The starting design is a 65-residue minibinder with two helices joined by a loop, modelled against the NinG protein of Burkholderia, or possibly one domain of it.

Target sequence: MNRVLKMKRCRICARDFTPISSMSKVCSVPCSLEWARKLSEKKCLQESREGRKAVREARSRVKTRSDHLREAQAAFNAWVRARDEGLPCISCGRHHEGRWHAGHYRSVGSAPELRFEPLNVHLQCAPCNLYLSGNLTAYRINLIEKIGLEKVQWLETAHAPLKLTIEQIEQMKKFYRAEVRRIKKEM

Starting design: MSRRARYYLRKYKKYKRYERYFKRAYRKKKKSGSKGAAYYLRTYKSAKRFMKRMYKKYLRLLKAA

Structure prediction before any mutation:
């Protein structure tokens, strides 16, 4: 069945042409080669975008509760350093030029239920934090003077397990990040 | 003045403010008989020593220039 084919617009040069078949997309061999090149480039770009998306989705699915806790701990520790800015090291009682840490009185390993307790974490210099096992004898003496014996004894008692959902961990992370920004702005 | 000298001058000024704050906090705790007076006294003394060290470093850099 022979019917009159309508003119089409070439996808490469935009000229009108009379196609040989209804599947024709371009007017000539040079334009066909150029169109094939463009399709190859488009496919390559699409595969790159799809690859990046797949990596992001896989990373999101493997982000564990432990990953969320690590991020929240970093936010909380930054808040402790901002809260205690200007105070001396809780362990040695001295001001230093060096790096400052958020040092836990009760370690995360021994008292995970207190890892985000504001009374349990204070500004500590790197030597005391890293090399002297937190210098806990001096820590306790100075901590009693800072917050009082009753609160230190409370830290030393048994506490209920800390059970946080991922949502609660993320809310806490956002809260302490905002608090750091607020404190820096007021200073 | 040099970048390092400006750093020590900023540290001096910052810790001068902290020293004043801790001195007031000590006086307030001492007057009321509240717990923590000894903590603020030691903290005030520590801030004062550090402030003086920063000022000495600042002056040494000015003299070297």
């Amino acid at each position: 069945m022979n019917r009159v084919l309508k003119m089409k617009r070439c996808r490469i040069c935009a000229r009108d042409f009379t196609p040989i078949s209804s599947m024709s997309k371009v007017c000539s061999v040079p334009c066909s080669l150029e169109w094939a090149r463009k399709l190859s480039e488009k496919k390559c770009l699409q595969e790159s975008r799809e690859g990046r998306k797949a990596v992001r989705e896989a990373r999101s699915r493997v982000k564990t509760r432990s990953d969320h806790l690590r991020e929240a701990q970093a936010a909380f520790n930054a808040w402790v350093r901002a809260r205690d800015e200007g105070l001396p090291c809780i362990s040695c009682g001295r001001h230093h030029e060096g790096r400052w840490h958020a040092g836990h009185y009760r370690s995360v390993g021994s008292a995970p239920e207190l890892r985000f307790e504001p009374l349990n974490v204070h500004l500590q210099c790197a030597p005391c934090n890293l090399y002297l096992s937190g210098n806990l004898t001096a820590y306790r003496i100075n901590l009693i003077e800072k917050i009082g014996l009753e609160k230190v004894q409370w830290l030393e008692t048994a506490h209920a397990p800390l059970k946080l959902t991922i949502e609660q961990i993320e809310q806490m992370k956002k809260f302490y990040r905002a608090e750091v920004r607020r404190i820096k702005k007021e200073m | 003045m040099s970048r390092r000298a400006r750093y020590y001058l900023r540290k001096y000024k910052k810790y001068k403010r902290y020293e004043r704050y801790f001195k007031r906090a000590y006086r307030k705790k001492k007057k009321s008989g509240s717990k923590g007076a000894a903590y603020y006294l030691r903290t005030y003394k520590s801030a004062k020593r550090f402030m003086k060290r920063m000022y000495k470093k600042y002056l040494r850099l000015l003299k070297a220039a």

On the binder's first helix, Lys14 forms a salt bridge with target Glu85, Tyr15 rests against His95, and Tyr18 and Phe22 cover the target loop from Glu85 to Leu87. On the second helix, Tyr39 lies against target Glu145 and Lys146, while Arg42 pairs with Glu145 and hydrogen bonds to Asn142. Further along, binder Thr43, Ser46, Phe50, Arg53, Met54 and Lys57 follow the target from Pro88 to Glu97. The structures and all effects on binding described here come from computational prediction, so they are plausible estimates and not measurements.

The first variant, Tyr18Arg/Tyr39Gln, is expected to reduce affinity sharply relative to the starting design. It yields no reliable pose. Both mutations replace an aromatic ring with a flexible polar side chain, at target Glu85 and Gly86 in one case and at Glu145 and Lys146 in the other. Lost ring packing is a likely cause, although the two effects cannot be separated.

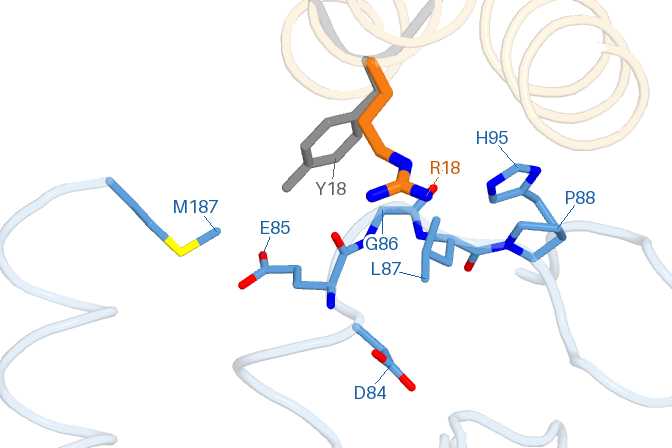
Tyr18Arg laid onto the earlier pose near target Glu85, Gly86 and Leu87, with the old side chain gray, the new one orange and target residues blue. Here and below, any dashes link polar atoms that lie close in one sampled model; the description keeps to bonds found in a majority of the models.

Tyr18Phe/Ala47Gly is expected to reduce affinity. Phe18 keeps the contacts with target Glu85 and Gly86 and reaches Met187, and binder Tyr15 gains contact with Gly86. Gly47, like the alanine, only grazes target His95. The contacts do not explain the decline, though glycine may destabilize the second helix or the tyrosine hydroxyl may be missed.

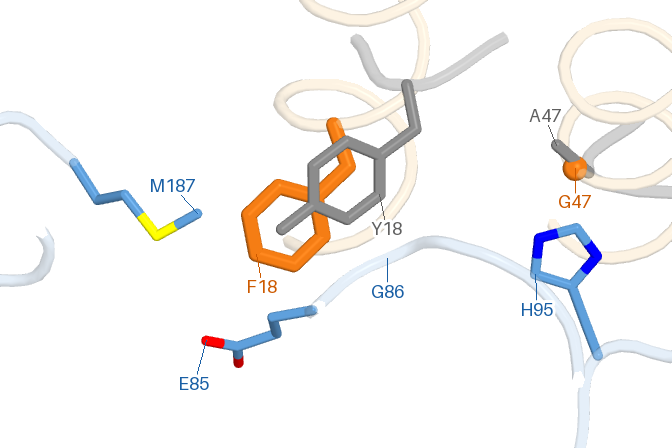
Tyr18Phe/Ala47Gly with target Glu85, Gly86, His95 and Met187.

Ala38Arg/Arg42Lys is expected to enhance affinity and becomes the current lead. Where Ala38 hardly reached target Glu145, Arg38 lies along it and forms a salt bridge. Lys42 preserves the existing salt bridge to that glutamate but gives up the hydrogen bond to target Asn142. Two positive side chains, a helical turn apart, now share one acidic partner, which plausibly outweighs the lost bond.

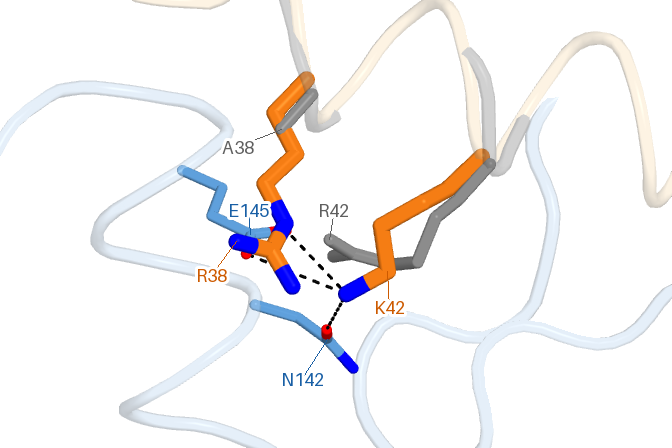
Ala38Arg/Arg42Lys with target Asn142 and Glu145.

For Tyr18Glu/Phe50Leu, affinity is expected to fall far below that of the current lead, and no dependable binding mode emerges. In the lead, Tyr18 both packs against and hydrogen bonds to target Glu85, so a glutamate here could bring like charges together. Leucine also offers less surface than Phe50, which spans target His95, His96 and Glu97. Either change could be responsible.

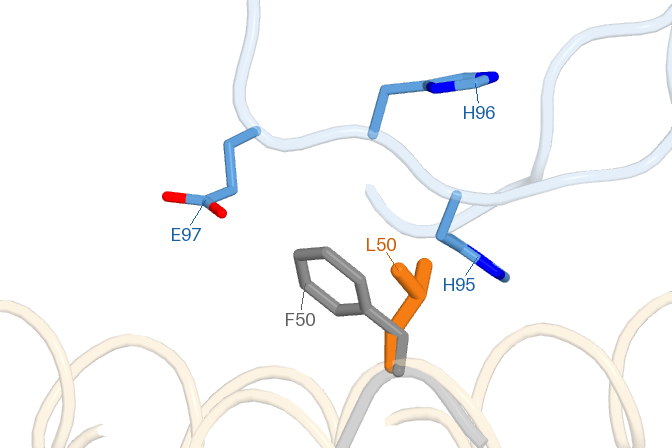
Phe50Leu laid onto the earlier pose beside target His95, His96 and Glu97.

Tyr7Ile is expected to leave affinity essentially unchanged, and it is not retained. Tyr7, on the first helix, only brushes target Glu97, and isoleucine makes no persistent contact. The position appears to lie at the margin of the interface, where little is at stake.

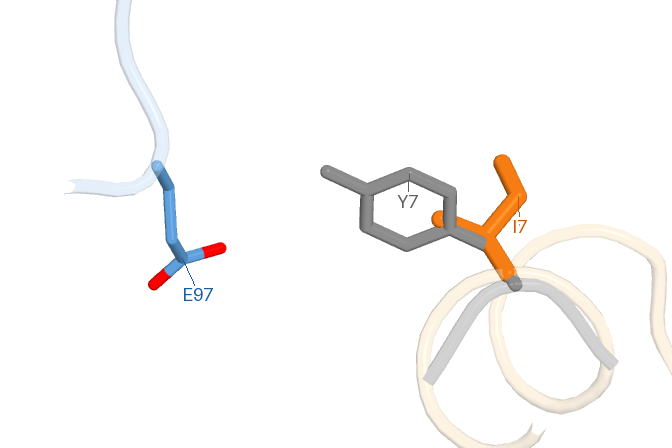
Tyr7Ile with target Glu97.

Arg38Pro/Phe50Trp is expected to reduce affinity greatly. The complex cannot be modelled with confidence. Proline removes one salt bridge to target Glu145 and, lacking a backbone amide hydrogen, may disturb the start of the second helix. Tryptophan may also be too bulky for the place Phe50 occupies against target His95 to Glu97.

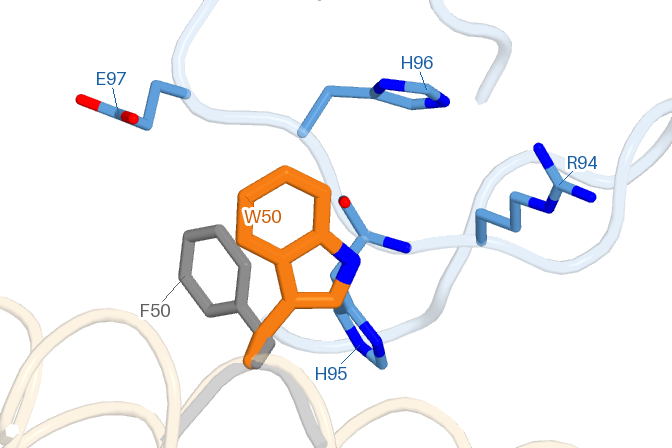
Phe50Trp laid onto the earlier pose beside target Arg94, His95, His96 and Glu97.

A large reduction in affinity is also expected from Tyr39Asn alone, which leaves the binder without a well-defined pose. The short polar amide probably cannot replace the ring lying against target Glu145 and Lys146. Both residues are charged, but their side chains include hydrocarbon stretches that suit an aromatic partner.

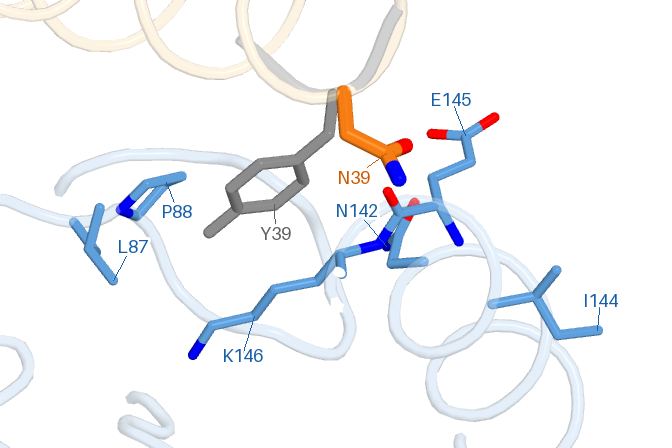
Tyr39Asn laid onto the earlier pose near target Leu87, Pro88, Glu145 and Lys146.

Arg38Gln/Ala47Leu is expected to reduce affinity substantially. Neutral Gln38 loses the salt bridge and packing with target Glu145. Leu47 makes fuller contact with target His95 than alanine did, but the binder shifts, and its Ser46 and Arg53 lose their hydrogen bonds to the His95 backbone. The leucine may wedge the surfaces apart, although the lost charge could matter as much.

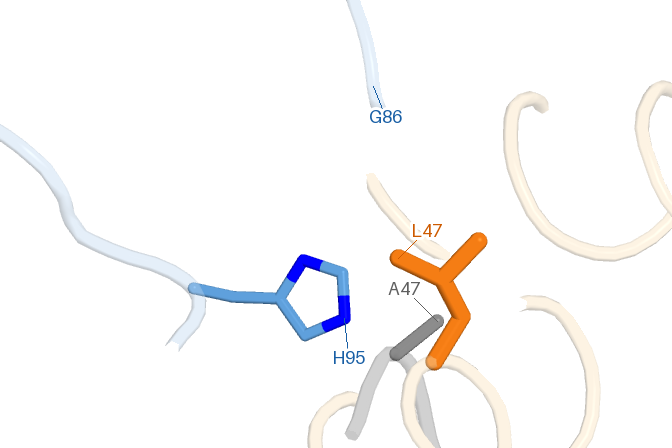
Ala47Leu with target Gly86 and His95.

With Lys57Gly, a steep drop in affinity is expected, and the placement of the binder becomes uncertain. Lys57 forms a salt bridge with target Glu97 from the far part of the second helix. Glycine removes that charge pair and also favors helices poorly, so the damage may be both electrostatic and structural.

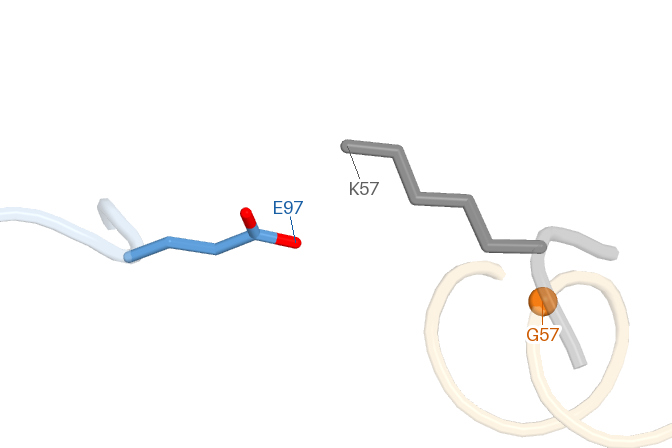
Lys57Gly with target Glu97.

Lys35Val is expected to enhance affinity, and it joins Ala38Arg/Arg42Lys in the current lead. Lys35, in the loop between the binder's helices, has no lasting contact with the target. Valine settles against target Ile147 and Gly148. A compact hydrophobic side chain seems to suit this nonpolar spot, extending the interface into the binder's loop.

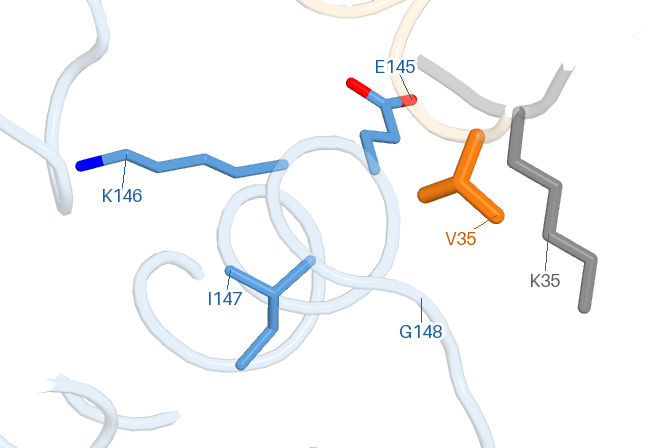
Lys35Val with target Glu145, Lys146, Ile147 and Gly148.

Tyr18Met/Ala47Leu is expected to reduce affinity markedly. No convincing pose is obtained. Methionine is hydrophobic but lacks the flat face that Tyr18 presents to target Glu85 and Gly86, and leucine again adds bulk beside target His95. Both variants containing Leu47 fare badly, which suggests crowding without isolating it.

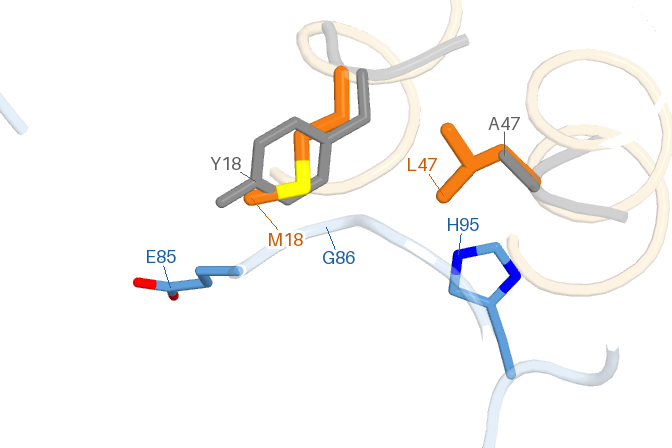
Tyr18Met/Ala47Leu with target Glu85, Gly86 and His95.

Tyr39Asp is expected to cause a severe loss of affinity. The binder adopts a different pose, with Asp39 against target Gly51, away from Glu145 and Lys146. Aspartate removes the ring and would put a negative charge near target Glu145. Since neutral asparagine also fares badly here, the missing ring may be explanation enough.

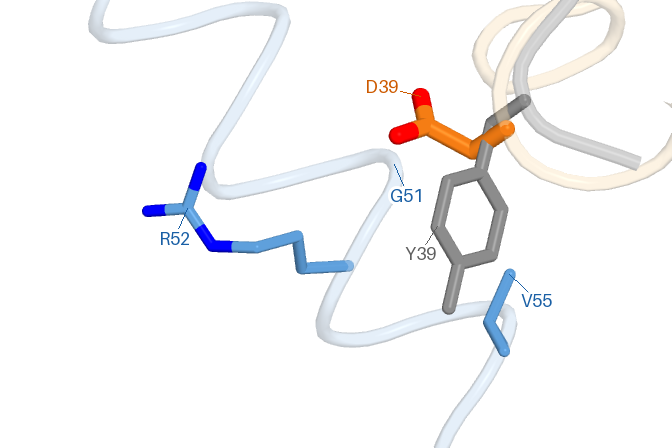
Tyr39Asp near target Gly51, Arg52 and Val55, with the old binder laid onto the new pose.

Ser46Gln is expected to reduce affinity by a wide margin. Ser46 hydrogen bonds to target His95 and to the backbone of both Gly93 and His95, whereas glutamine only skims Pro88 and His95. The first helix also changes partners: Tyr8, Lys14 and Tyr15 lose contacts with target Glu97, Glu85 and Gly86, respectively, while Lys11 pairs with Glu97 and Tyr18 gains contacts with Glu85 and Met187. Glutamine is probably too long to bond where the small hydroxyl does.

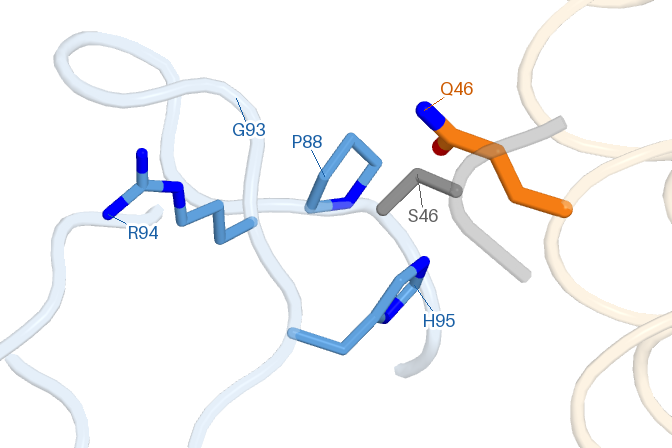
Ser46Gln with target Pro88, Gly93, Arg94 and His95.

Affinity is likewise expected to decline strongly with Ala47Asn. Asparagine adds a hydrogen bond to the backbone of target Gly86, binder Tyr18 bonds to Glu85, and binder Thr43 reaches Leu87. However, binder Tyr8, Lys14 and Tyr15 lose the same contacts as in the preceding variant. A larger residue at position 47 may disturb the seating of the first helix, at a cost the new bonds do not repay.

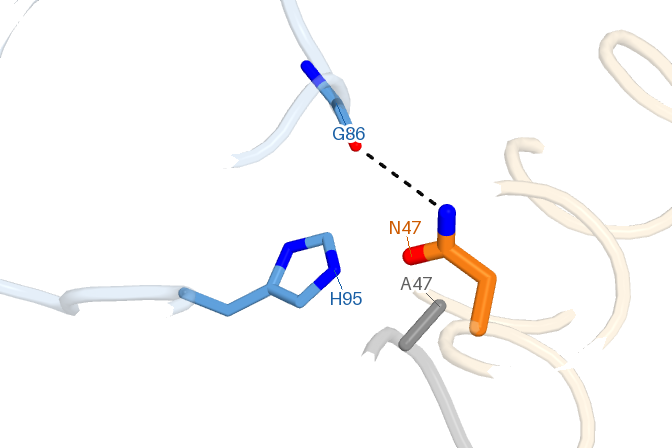
Ala47Asn with target Gly86 and His95.

Tyr39Gln/Lys42Asn is expected to reduce affinity drastically. The two mutations remove the ring and a salt bridge from around target Glu145. The binder moves, leaving Gln39 against target Gly51 and Asn42 without a stable partner, while binder Tyr8, Phe22 and Val35 lose their contacts with Glu97, Gly86 and Ile147. The result fits the other polar replacements at position 39, so the cost of Asn42 itself is unknown.

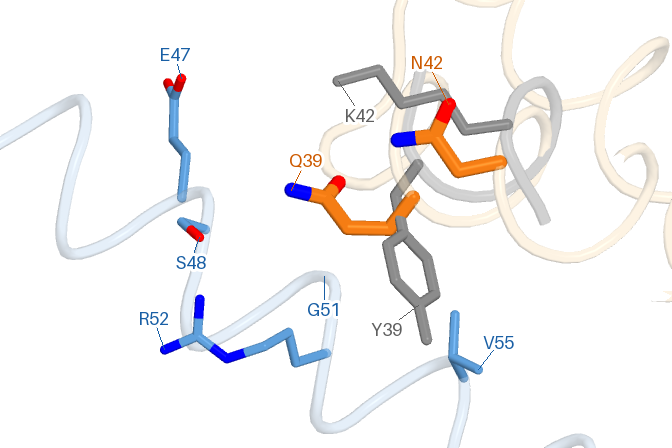
Tyr39Gln/Lys42Asn near target Glu47, Ser48, Gly51, Arg52 and Val55, with the old binder laid onto the new pose.

Ala25Val/Tyr39Phe is expected to enhance affinity, and both mutations enter the current lead. Phe39 keeps the packing against target Glu145 and Lys146 and adds Leu87, which binder Thr43 now touches too. Binder Tyr18 hydrogen bonds to target Glu85, although Tyr15 leaves Gly86, and Ser46 and Arg53 lose their bonds to the backbone of Gly93 and His95, respectively. A ring without a hydroxyl may sit better beside the leucine. Neither alanine nor valine at position 25 has sustained contact with the target, but an indirect contribution from Val25 remains possible.

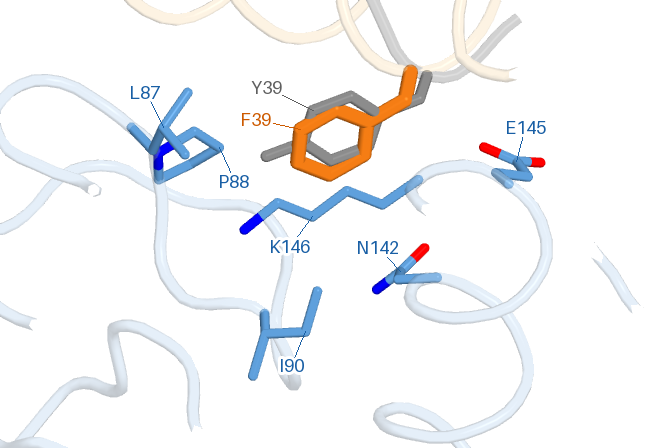
Tyr39Phe with target Leu87, Pro88, Ile90, Glu145 and Lys146.

Phe39His/Phe50Trp is expected to reduce affinity considerably. The smaller, more polar His39 stays against target Glu145 and Lys146 but loses Leu87, and Trp50 keeps target His95 and Glu97 but loses His96. Around Glu97, binder Lys11 and Lys14 form salt bridges while Tyr8, Met54 and Lys57 lose contact. Aromatic character alone appears insufficient in at least one of the two positions.

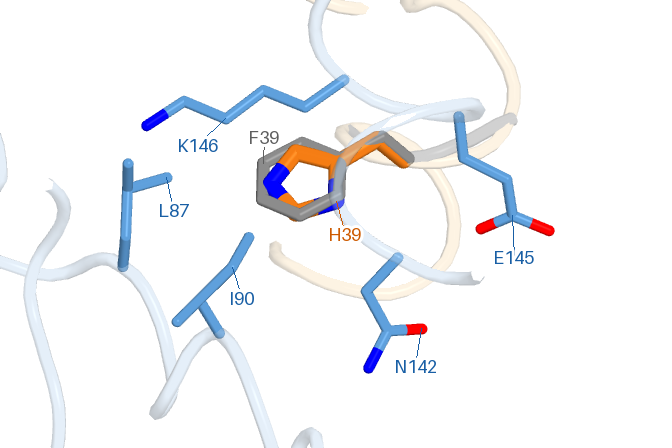
Phe39His with target Leu87, Ile90, Glu145 and Lys146.

For Phe22Gln/Gly36Glu, the expected effect is a large reduction in affinity. Gln22 still touches target Leu87 and trades packing on Gly86 for a hydrogen bond to its backbone. In the binder's loop, Gly36 makes a backbone-to-backbone hydrogen bond with target Glu145, whereas Glu36 only brushes Lys146 and Ile147. Binder Val35 and Arg38 also lose their packing, and Tyr8 its bond to target Glu97. The loop may need glycine to approach so closely, although the loss of the Phe22 ring could contribute.

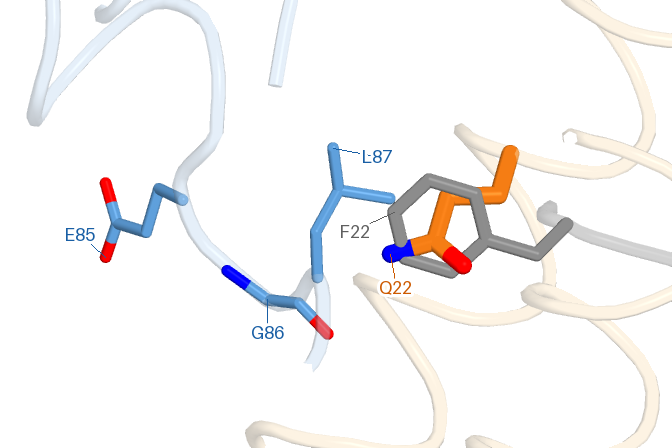
Phe22Gln with target Glu85, Gly86 and Leu87.

The best design overall is Ala25Val/Lys35Val/Ala38Arg/Tyr39Phe/Arg42Lys. It is expected to have much higher affinity than the starting design, and its interface is predicted with confidence.

Final design: MSRRARYYLRKYKKYKRYERYFKRVYRKKKKSGSVGARFYLKTYKSAKRFMKRMYKKYLRLLKAA

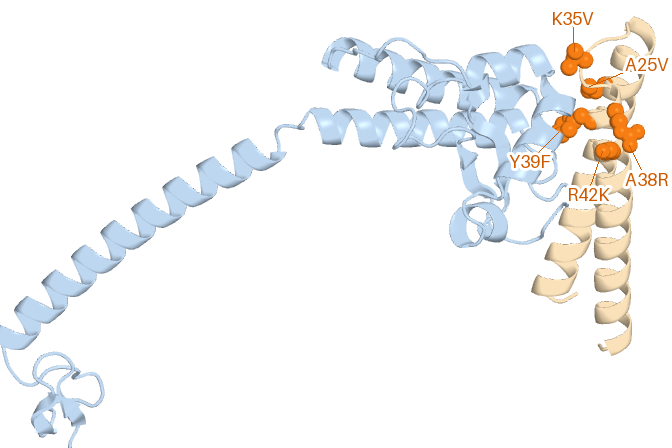
The whole final complex, with the target pale blue, the binder pale orange and side chains that differ from the start shown as orange spheres.

Taken together, the predictions favor a binder that surrounds target Glu145 with positive side chains at positions 38 and 42 and a hydrophobic ring at 39, best supplied by phenylalanine, which also reaches target Leu87. In the adjoining loop they favor valine at 35 against target Ile147 and, less certainly, glycine at 36. Along the target's Gly93 to Glu97 loop, the preferred binder residues are a small hydroxyl-bearing serine at 46, alanine at 47, phenylalanine at 50 and lysine at 57. Binder Tyr18 and Phe22 cover target Glu85 to Leu87, with Lys14 pairing with Glu85, though the evidence for these rings and for Phe50 comes only from double mutations.

The predictions argue against polar replacements for the interface rings, larger side chains at 46 or 47, and glycine or proline substitutions in the second helix. An added hydrogen bond does not appear to be worth having when it comes at the expense of existing packing and charge pairs.